The target was the small ribosomal subunit protein uS10, a component of the ribosome's small subunit. The binder was a nanobody, numbered sequentially along the chain shown rather than by an antibody scheme. Every structure and every binding outcome in these notes was computed; none was measured.

Target sequence: MSDNQRIRIRLKAFDHRLIDRSTREIVETARRTGAIIRGPILLPTKIERYTVLISPNIDKDARDQYEIRTHKRLVDISEPTDKTVDALMKLDLAAGVDVQIELLNKKSGA
Starting design: DVQLQESGGGLVQAGGSLRLSCAASGSVEDFDILGWWRQAPGKEREFVARILNNGGTALADSVKGRFTISIDSAENTLALQMNRLKPEDTAVYYCFALRGGKYWGQGTQVTVSS

This is the structural model for those sequences.
């Protein structure tokens, strides 16, 4: 019976160095179990900009502008084994990286 | 956040049976993976059994033929039926769920006496 499952991993973080390290750990962990890796793919960075008044009164010189960047990565794992699943479930990743793992089935939609 | 609560652990003689249950705060049909891992004192946590979202099951070689994993959709629980228990099965059993994030229960102690 052919393999019909994939693991999709989405990472989000404010720190681009941290997300790249965590992505590397995931890829290496999956590769050691014999799975086929697609990616990592660098998804568009979300940028949110804010202007904050320092004083509640009108003060033209008391404004700051802030920018929050959310970096995103995508990794697809093809032909995962039971070892792949076990290793990924036990893997501890750095704080500050939001990791979302999804199990996709090629035939599940049929 | 998903919350998981194990129950059904306890003390049992070798050759006996126990049934563990795991209640989840979300629907058991919405998880990509549901399963059981166990940890004996001084050992690494080890895989016991899991069910995938397509219904596929797997069990560790050490428990095949003795343990059965199942989902009860009506009760919204994950279950582990453990038969012909051995002293080597003594451990804390953790319920695990994958739904975006990884979620672990606090564990339930199973002790098998000779």
């Amino acid at each position: 019976m052919s393999d019909n499952q994939r693991i999709r991993i989405r990472l989000k973080a404010f720190d681009h160095r941290l997300i790249d390290r965590s992505t590397r750990e995931i890829v290496e962990t999956a590769r050691r179990t014999g799975a086929i890796i697609r990616g990592p793919i660098l998804l568009p960075t979300k940028i949110e900009r804010y202007t904050v008044l320092i004083s509640p009164n009108i003060d033209k010189d008391a404004r700051d502008q802030y920018e929050i960047r959310t970096h995103k990565r995508l990794v697809d794992i093809s032909e995962p084994t039971d070892k792949t699943v076990d290793a990924l479930m036990k893997l501890d990743l750095a704080a500050g990286v939001d990791v979302q793992i999804e199990l996709l089935n090629k035939k599940s939609g049929a | 956040d998903v919350q998981l609560q194990e129950s059904g652990g306890g003390l049992v003689q070798a050759g006996g049976s126990l049934r563990l249950s795991c209640a989840a705060s979300g629907s058991v049909e919405d998880f990509d993976i549901l399963g059981w891992w166990r940890q004996a004192p001084g050992k690494e946590r080890e895989f016991v059994a899991r069910i995938l979202n397509n219904g596929g099951t797997a069990l560790a070689d050490s428990v095949k033929g003795r343990f059965t994993i199942s989902i009860d959709s009506a009760e919204n629980t994950l279950a582990l039926q453990m038969n012909r228990l051995k002293p080597e099965d003594t451990a804390v059993y953790y319920c695990f769920a994958l739904r975006g994030g990884k979620y672990w229960g606090q564990g339930t102690q199973v002790t098998v006496s000779s």

In its modelled pose, the starting design sat against two neighbouring features of the target: the helix containing Asp82 to Lys90 and the strand running from Val99 to Leu103. CDR1 and CDR2 worked mostly at the end of the strand. Asp32 hydrogen-bonded to the backbone of target Leu103, Ile33 and Leu52 packed against that leucine, and Asn53 hydrogen-bonded to its backbone and to Asn105. Arg50 reached the helix through a salt bridge with Asp82.

CDR3 covered the middle. Phe96 packed on target Met89, Leu98 packed on Ile101, and Gly100 paired backbone to backbone with Ile101. Lys102 hydrogen-bonded to the backbone of Leu88, Met89 and Leu91 around the helix end. Framework Trp37 lay against Lys90. This was the first working design.

### Trial 1: Ile33→Trp

The Ile33→Trp variant's predicted engagement with the target faded sharply. Ile33, in CDR1, had packed on target Leu103. With tryptophan there, the model no longer placed the residue reliably. The likely problem was size: both side chains are hydrophobic, but tryptophan is much bulkier. The working design kept Ile33.

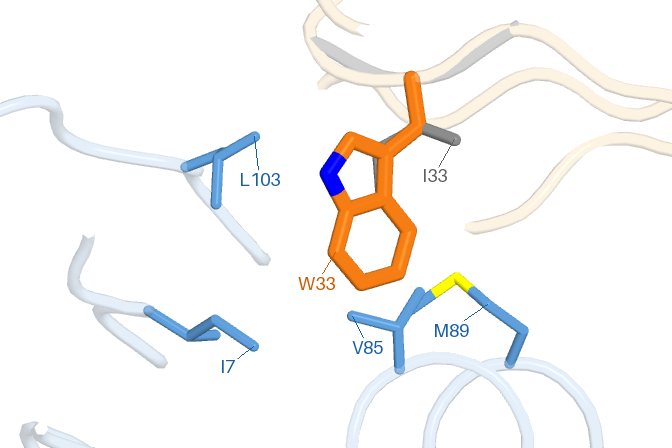
Ile33→Trp laid onto the earlier design's pose, with the old side chain in gray, the new one in orange and target residues Ile7, Val85, Met89 and Leu103 in blue. In every panel, a dashed line is a polar contact in that particular model; the text goes by what most predictions agree on, which may be fewer bonds.

### Trial 2: Asn54→Met

What Asn54→Met did, basically, was reduce predicted binding, and by a large margin. Asn54, in CDR2, had made only marginal contact with target Gln5 and Asn105, and the methionine had no dependable placement. Swapping a polar side chain for a greasy one beside two polar residues may have been unfavorable, but such slight contacts do not account for so large a drop. Asn54 stayed.

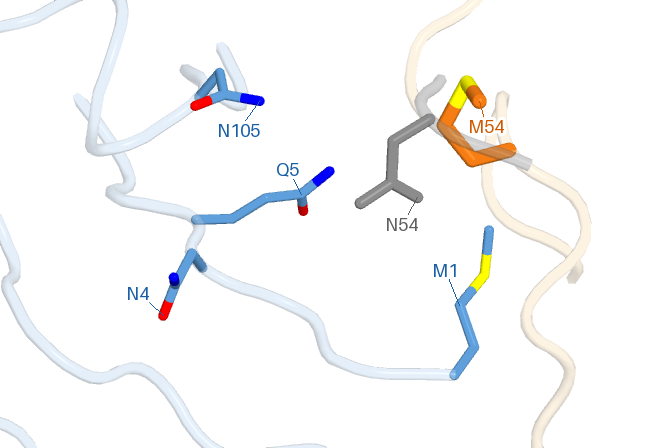
Close-up of Asn54→Met with target residues Met1, Asn4, Gln5 and Asn105.

### Trial 3: Asn53→Leu/Lys102→Ser

Asn53→Leu/Lys102→Ser on the binder: predicted binding far down against the working design. Asn53 in CDR2 had hydrogen-bonded to Asn105 and the backbone of Leu103 on the target, while Lys102 in CDR3 had held the backbone at the helix end. Neither replacement was modelled with a trustworthy contact. Leucine cannot hydrogen-bond through its side chain, and serine is short and uncharged, so either change could have done the harm; the pair does not say which. Both were dropped.

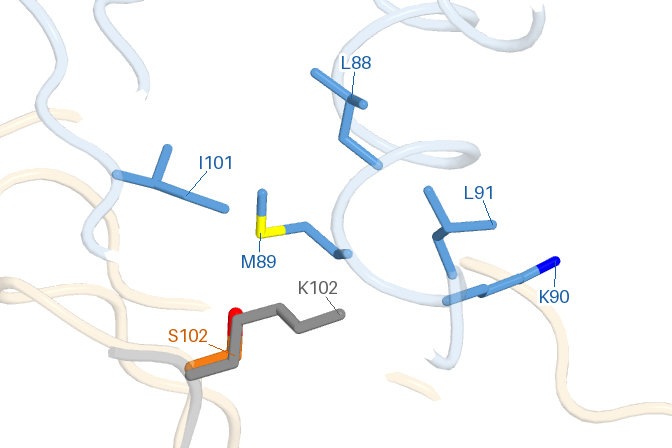
Lys102→Ser laid onto the earlier design's pose, with target residues Leu88, Met89, Lys90, Leu91 and Ile101.

### Trial 4: Gly100→Asn

Affinity annotation (Gly100→Asn): a large predicted decline from the working design. Gly100, in CDR3, had paired with target Ile101 through backbone alone. That pairing survived in the model, and Asn100 even gained packing on target Gln100. The contacts therefore do not explain the result. Glycine returned at this position.

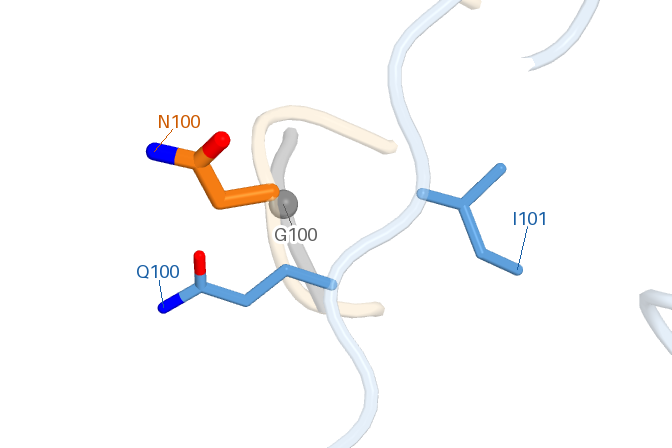
Close-up of Gly100→Asn with target residues Gln100 and Ile101.

### Trial 5: Asn53→Asp

Applied to this binder, Asn53→Asp was predicted to be strongly detrimental to binding the target. Asn53 had bonded to target Asn105 and the backbone of Leu103; no reliable contact was modelled for the aspartate. The two side chains are almost the same size, so the added negative charge was the likely culprit. The working design kept Asn53.

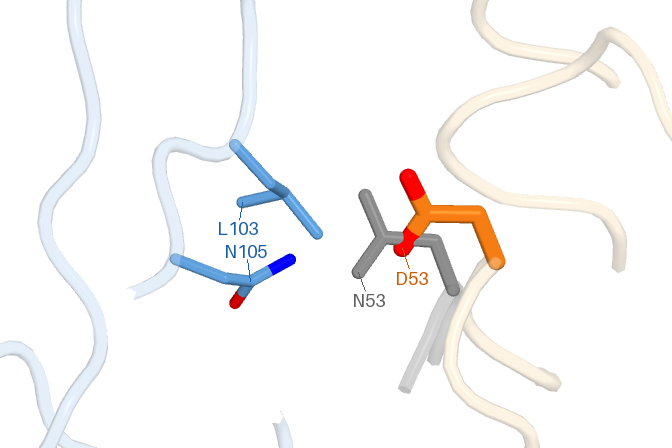
Close-up of Asn53→Asp with target residues Leu103 and Asn105.

### Trial 6: Asp32→Asn

The interface with the target after Asp32→Asn was plausibly much less stable. Asp32, in CDR1, had packed on target Glu102 and Leu103 and hydrogen-bonded to the backbone of Leu103. Asparagine matches aspartate in size and can still hydrogen-bond, yet its position could not be modelled with certainty. This suggests that the negative charge itself mattered. Asp32 was retained.

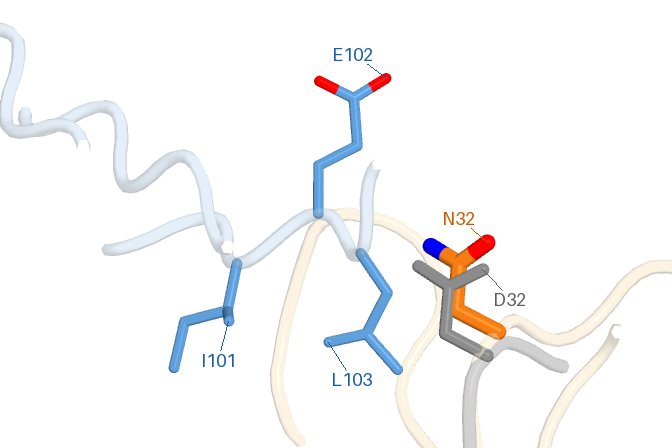
Close-up of Asp32→Asn with target residues Ile101, Glu102 and Leu103.

### Trial 7: Arg50→Leu/Gly100→Ala

The Arg50→Leu/Gly100→Ala variant's predicted engagement with the target faded markedly. Arg50 in CDR2 had formed a salt bridge with target Asp82, and Gly100 in CDR3 had paired with the backbone of Ile101. Neither new residue had a dependable modelled contact. Leucine has no charge with which to answer Asp82, which probably hurt, but the effect of the alanine cannot be separated from it. Neither mutation was kept.

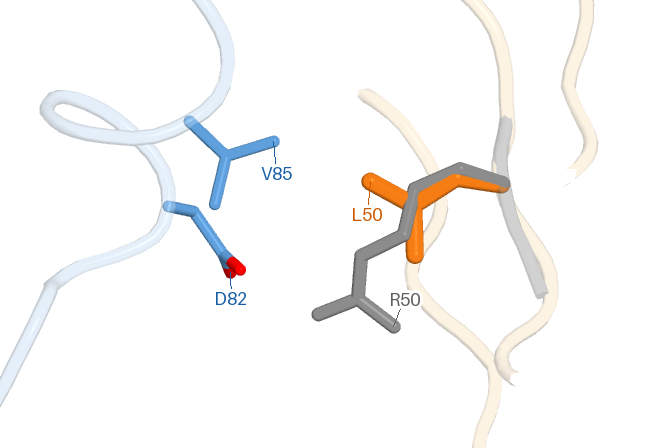
Arg50→Leu laid onto the earlier design's pose, with target residues Asp82 and Val85.

### Trial 8: Asp32→Val

What Asp32→Val did, basically, was reduce predicted binding, again by a large margin. Asp32's hydrogen bond to the backbone of target Leu103 is beyond the reach of valine's chemistry, since that side chain is purely hydrocarbon. The model gave Val32 no well-defined contact in exchange. The working design remained the starting sequence.

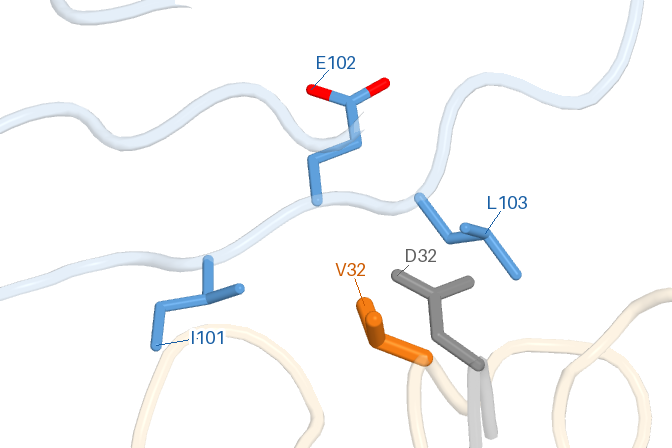
Close-up of Asp32→Val with target residues Ile101, Glu102 and Leu103.

### Trial 9: Gly101→Phe

Gly101→Phe on the binder: predicted binding up against the working design. Gly101, in CDR3, had only grazed target Val99 and Gln100. Phe101 packed on Asp98, Val99 and Gln100. The gain plausibly came from a large aromatic surface filling a place where glycine had no side chain to offer. Phe101 was carried forward into a new working design.

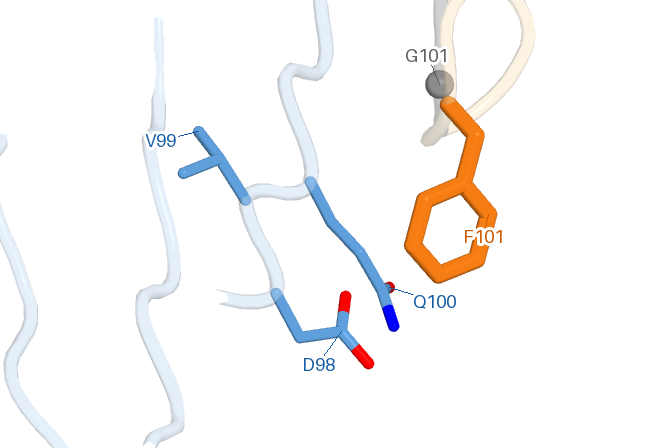
Close-up of Gly101→Phe with target residues Asp98, Val99 and Gln100.

### Trial 10: Asp32→Pro

Affinity annotation (Asp32→Pro): a predicted decline from the working design. Pro32 packed on target Ile101 and Leu103, but the hydrogen bond to the Leu103 backbone was gone. Nearby, Ile33 lost its packing on Leu103, and Asn53 lost its hydrogen bonds to Gln5 and to the Leu103 backbone. New contacts appeared from Arg50 to Val85, Leu98 to Met89, and Lys102 to the backbone of Lys90. These probably did not make up for the lost polar contacts. Asp32 was restored.

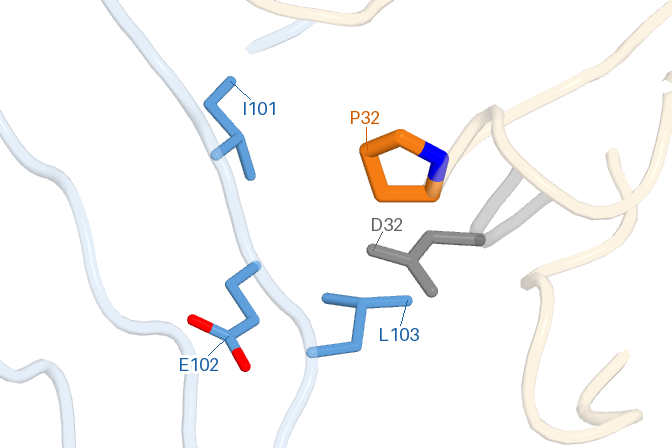
Close-up of Asp32→Pro with target residues Ile101, Glu102 and Leu103.

### Trial 11: Phe96→Asn

Applied to this binder, Phe96→Asn was predicted to be roughly neutral for binding the target. Phe96, in CDR3, had packed on target Met89, which Asn96 hardly reached. Elsewhere, binder Glu44 formed a salt bridge with Lys90, Phe47 packed on Asp86, and Asn54 packed on Gln5. Those gains may have offset the lost aromatic packing. With no predicted advantage, the mutation was not carried forward, and Phe96 stayed.

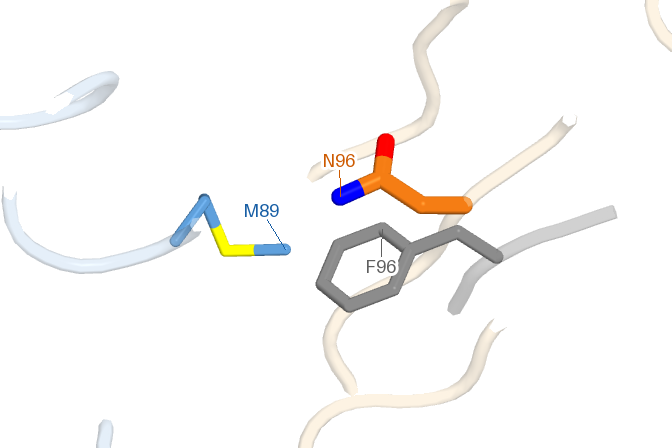
Close-up of Phe96→Asn with target residue Met89.

### Trial 12: Asp32→Val, with Phe101 present

The interface with the target after Asp32→Val was plausibly much less stable in this background too. Asp32 still hydrogen-bonded to the backbone of target Leu103 in the working design, and valine again had no reliable modelled contact. The extra packing from Phe101 evidently did not compensate, consistent with a need for a polar, charged side chain here. Asp32 stayed.

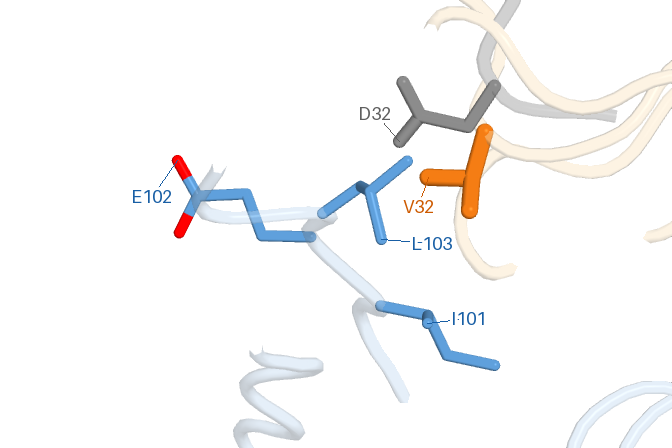
Close-up of Asp32→Val with target residues Ile101, Glu102 and Leu103.

### Trial 13: Arg50→Leu/Phe96→Met

The Arg50→Leu/Phe96→Met variant's predicted engagement with the target faded heavily. In the working design, Arg50 formed salt bridges with target Asp82 and Asp86 and packed on Met89, which Phe96 also touched. Neither replacement was placed with any certainty. Loss of arginine's positive charge opposite two acidic residues is a plausible cause, though the pair leaves methionine's share unknown. Both original residues were kept.

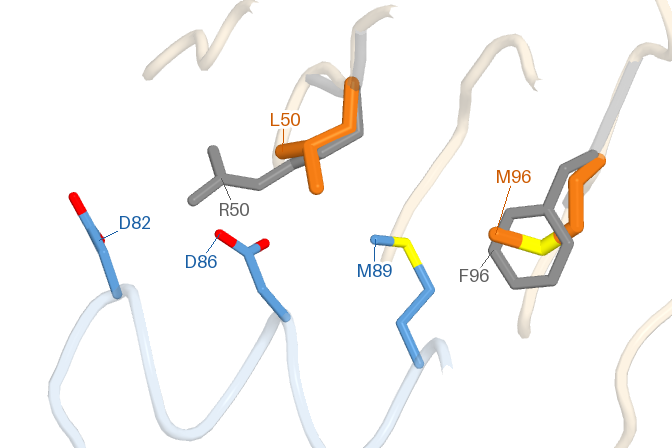
Arg50→Leu/Phe96→Met laid onto the earlier design's pose, with target residues Asp82, Asp86 and Met89.

### Trial 14: Ile33→Thr

What Ile33→Thr did, basically, was reduce predicted binding by a wide margin. Ile33 had packed on target Met89 and Leu103, both hydrophobic. Threonine is smaller and carries a hydroxyl group, so it probably suited that greasy setting less well, and no firm contact was modelled for it. The working design kept Ile33.

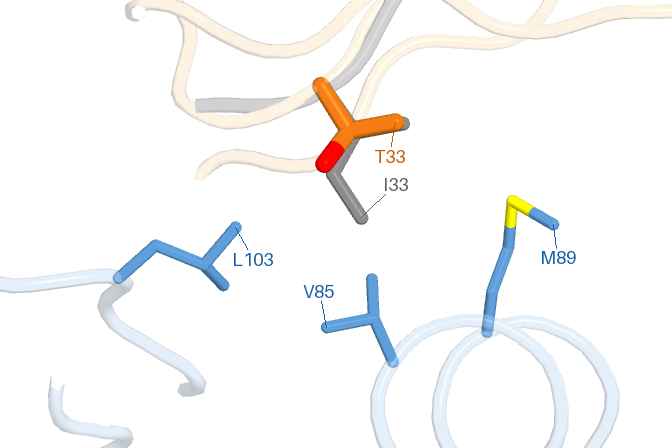
Ile33→Thr laid onto the earlier design's pose, with target residues Val85, Met89 and Leu103.

### Trial 15: Asn53→Ile

Asn53→Ile on the binder: predicted binding down against the working design. Asn53 had hydrogen-bonded to target Gln5 and to the backbone of Leu103. Ile53 held no lasting contact with the target. A hydrocarbon side chain cannot replace those hydrogen bonds, which probably explains the loss. Asn53 was retained.

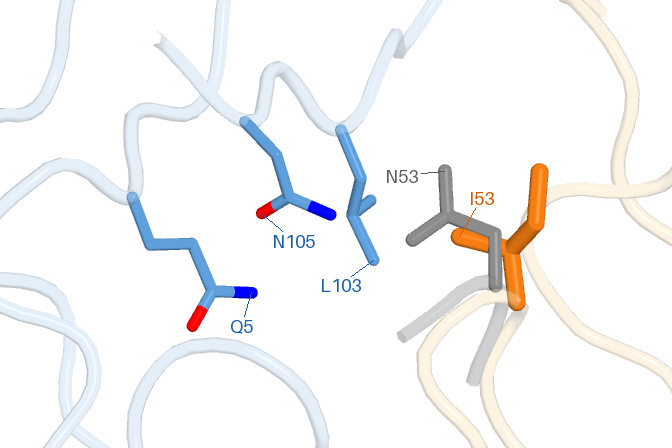
Close-up of Asn53→Ile with target residues Gln5, Leu103 and Asn105.

### Trial 16: Lys102→Leu

Affinity annotation (Lys102→Leu): a large predicted decline from the working design. Lys102 had hydrogen-bonded to the backbone of target Leu88, Met89 and Leu91 while packing on Met89. Leucine could in principle pack, but it has neither the charge nor the hydrogen-bonding ability of lysine, and its placement was unreliable. The polar contacts were probably the greater loss. Lys102 remained.

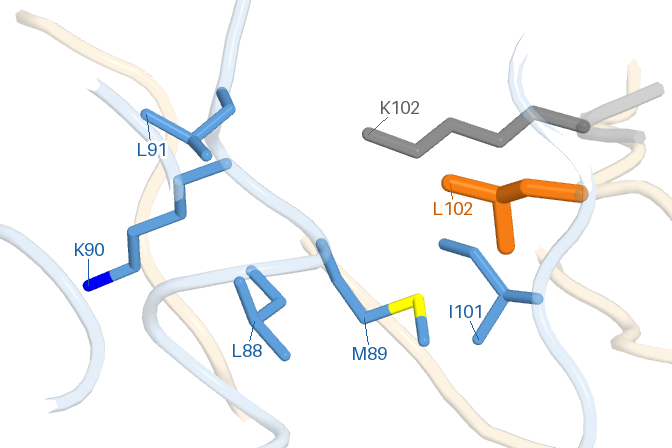
Close-up of Lys102→Leu with target residues Leu88, Met89, Lys90, Leu91 and Ile101.

### Trial 17: Lys102→Arg

Applied to this binder, Lys102→Arg was predicted to be beneficial for binding the target. Arg102 kept every contact lysine had made and added packing on target Ile101. Trp37 gained a hydrogen bond to Asp86, the backbone of Arg45 bonded to Lys90, and Leu98 packed on Met89, while Ile33 lost its packing on Met89 and Leu103. Arginine keeps the positive charge on a larger side chain, a likely reason for the gain. Arg102 joined Phe101 in the new working design.

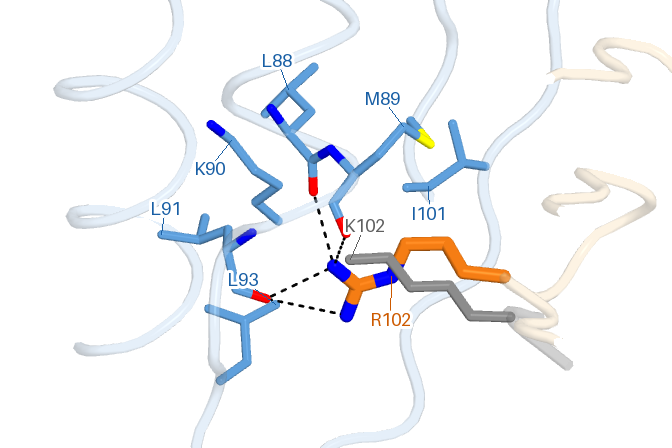
Close-up of Lys102→Arg with target residues Leu88, Met89, Lys90, Leu91, Leu93 and Ile101.

### Trial 18: Phe96→Ser/Phe101→Asn

The interface with the target after Phe96→Ser/Phe101→Asn was plausibly more stable. Ser96 made little contact with target Met89, where Phe96 had packed. Asn101 gave up Phe101's packing on Asp98 and Gln100 but hydrogen-bonded to Gln100. Trp37 also stopped packing on Lys90, and Arg102 lost its bond to the Met89 backbone. The new polar pairing at Gln100 may have helped, but the contacts do not fully explain the gain, and the two mutations cannot be credited separately. Both were carried forward, with Arg102 retained.

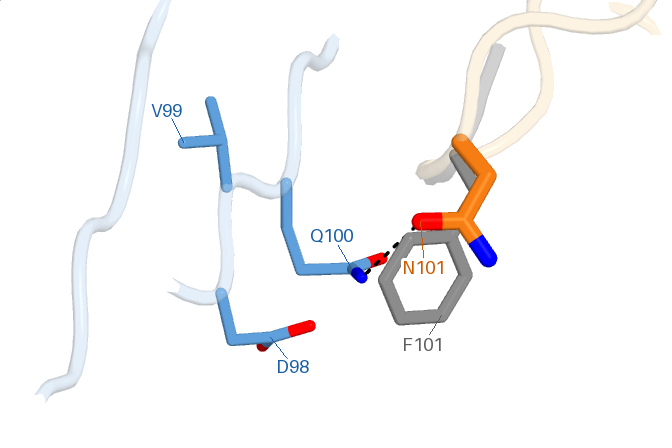
Close-up of Phe101→Asn with target residues Asp98, Val99 and Gln100.

### Trial 19: Asp32→Ile

The Asp32→Ile variant's predicted engagement with the target faded greatly. Asp32 had kept its hydrogen bond to the backbone of target Leu103 and its packing on that residue. Isoleucine offers only hydrophobic surface, so it could not replace the hydrogen bond, and its own contact was not modelled dependably. Asp32 stayed.

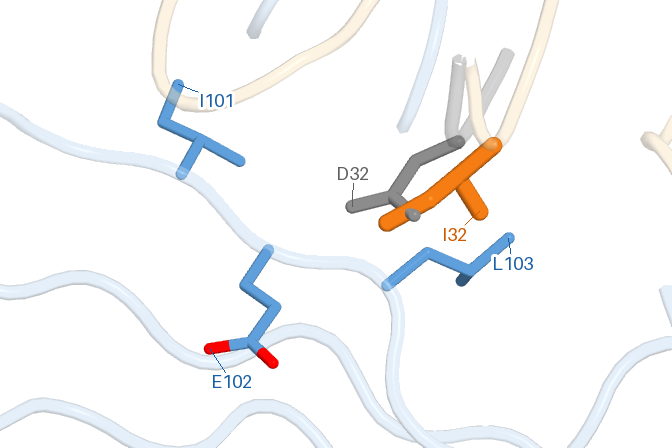
Asp32→Ile laid onto the earlier design's pose, with target residues Ile101, Glu102 and Leu103.

### Where the design ended

The overall best was the working design from Trial 18, predicted to bind far better than the start. It differed by three mutations: Phe96→Ser, Gly101→Asn and Lys102→Arg.

Final design: DVQLQESGGGLVQAGGSLRLSCAASGSVEDFDILGWWRQAPGKEREFVARILNNGGTALADSVKGRFTISIDSAENTLALQMNRLKPEDTAVYYCSALRGNRYWGQGTQVTVSS

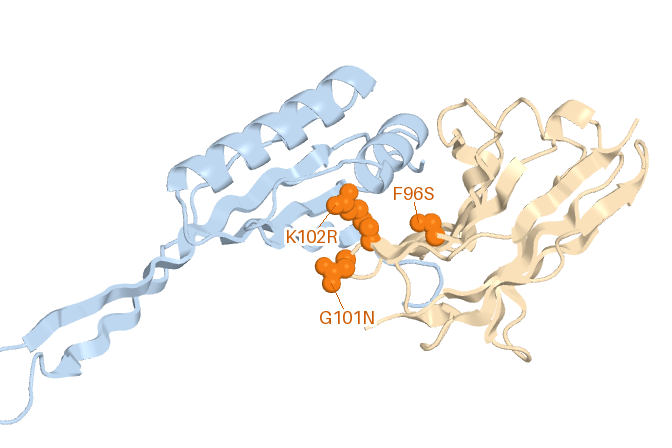
The whole final complex, with the target in pale blue, the binder in pale orange and the side chains that differ from the start shown as orange spheres.

### What this target wants from a binder

The predictions favored polar anchors at the end of the target's strand. At position 32, aspartate outranked asparagine, valine, proline and isoleucine, pointing to a need for both negative charge and hydrogen bonding to the Leu103 backbone. At position 53, neutral, polar asparagine was preferred: aspartate and isoleucine each fell behind, as did leucine in a paired variant.

Around the helix end, position 102 called for a long, positively charged side chain. Arginine ranked above lysine, leucine fared badly, and serine failed alongside another mutation. Arginine at 50 suited the acidic face formed by Asp82 and Asp86, but leucine was tried there only in pairs, so that lesson is less certain.

Position 33 favored isoleucine over bulky tryptophan or more polar threonine, although its contacts shifted as the design changed. Glycine was the safer choice at 100: asparagine lost heavily despite keeping the backbone pairing, and alanine was tested only with Arg50→Leu. Methionine at 54 was also disfavored, for reasons the contacts leave unclear.

Positions 96 and 101 offered more freedom. The aromatic ring at 96 appeared dispensable, since asparagine was about neutral and serine belonged to a successful pair. At 101, phenylalanine improved on glycine by packing, and asparagine later succeeded together with Ser96 while bonding to Gln100. Overall, the predictions favor keeping the charged and polar anchors, avoiding greasy replacements for them, and exploring side chains at the edge of CDR3.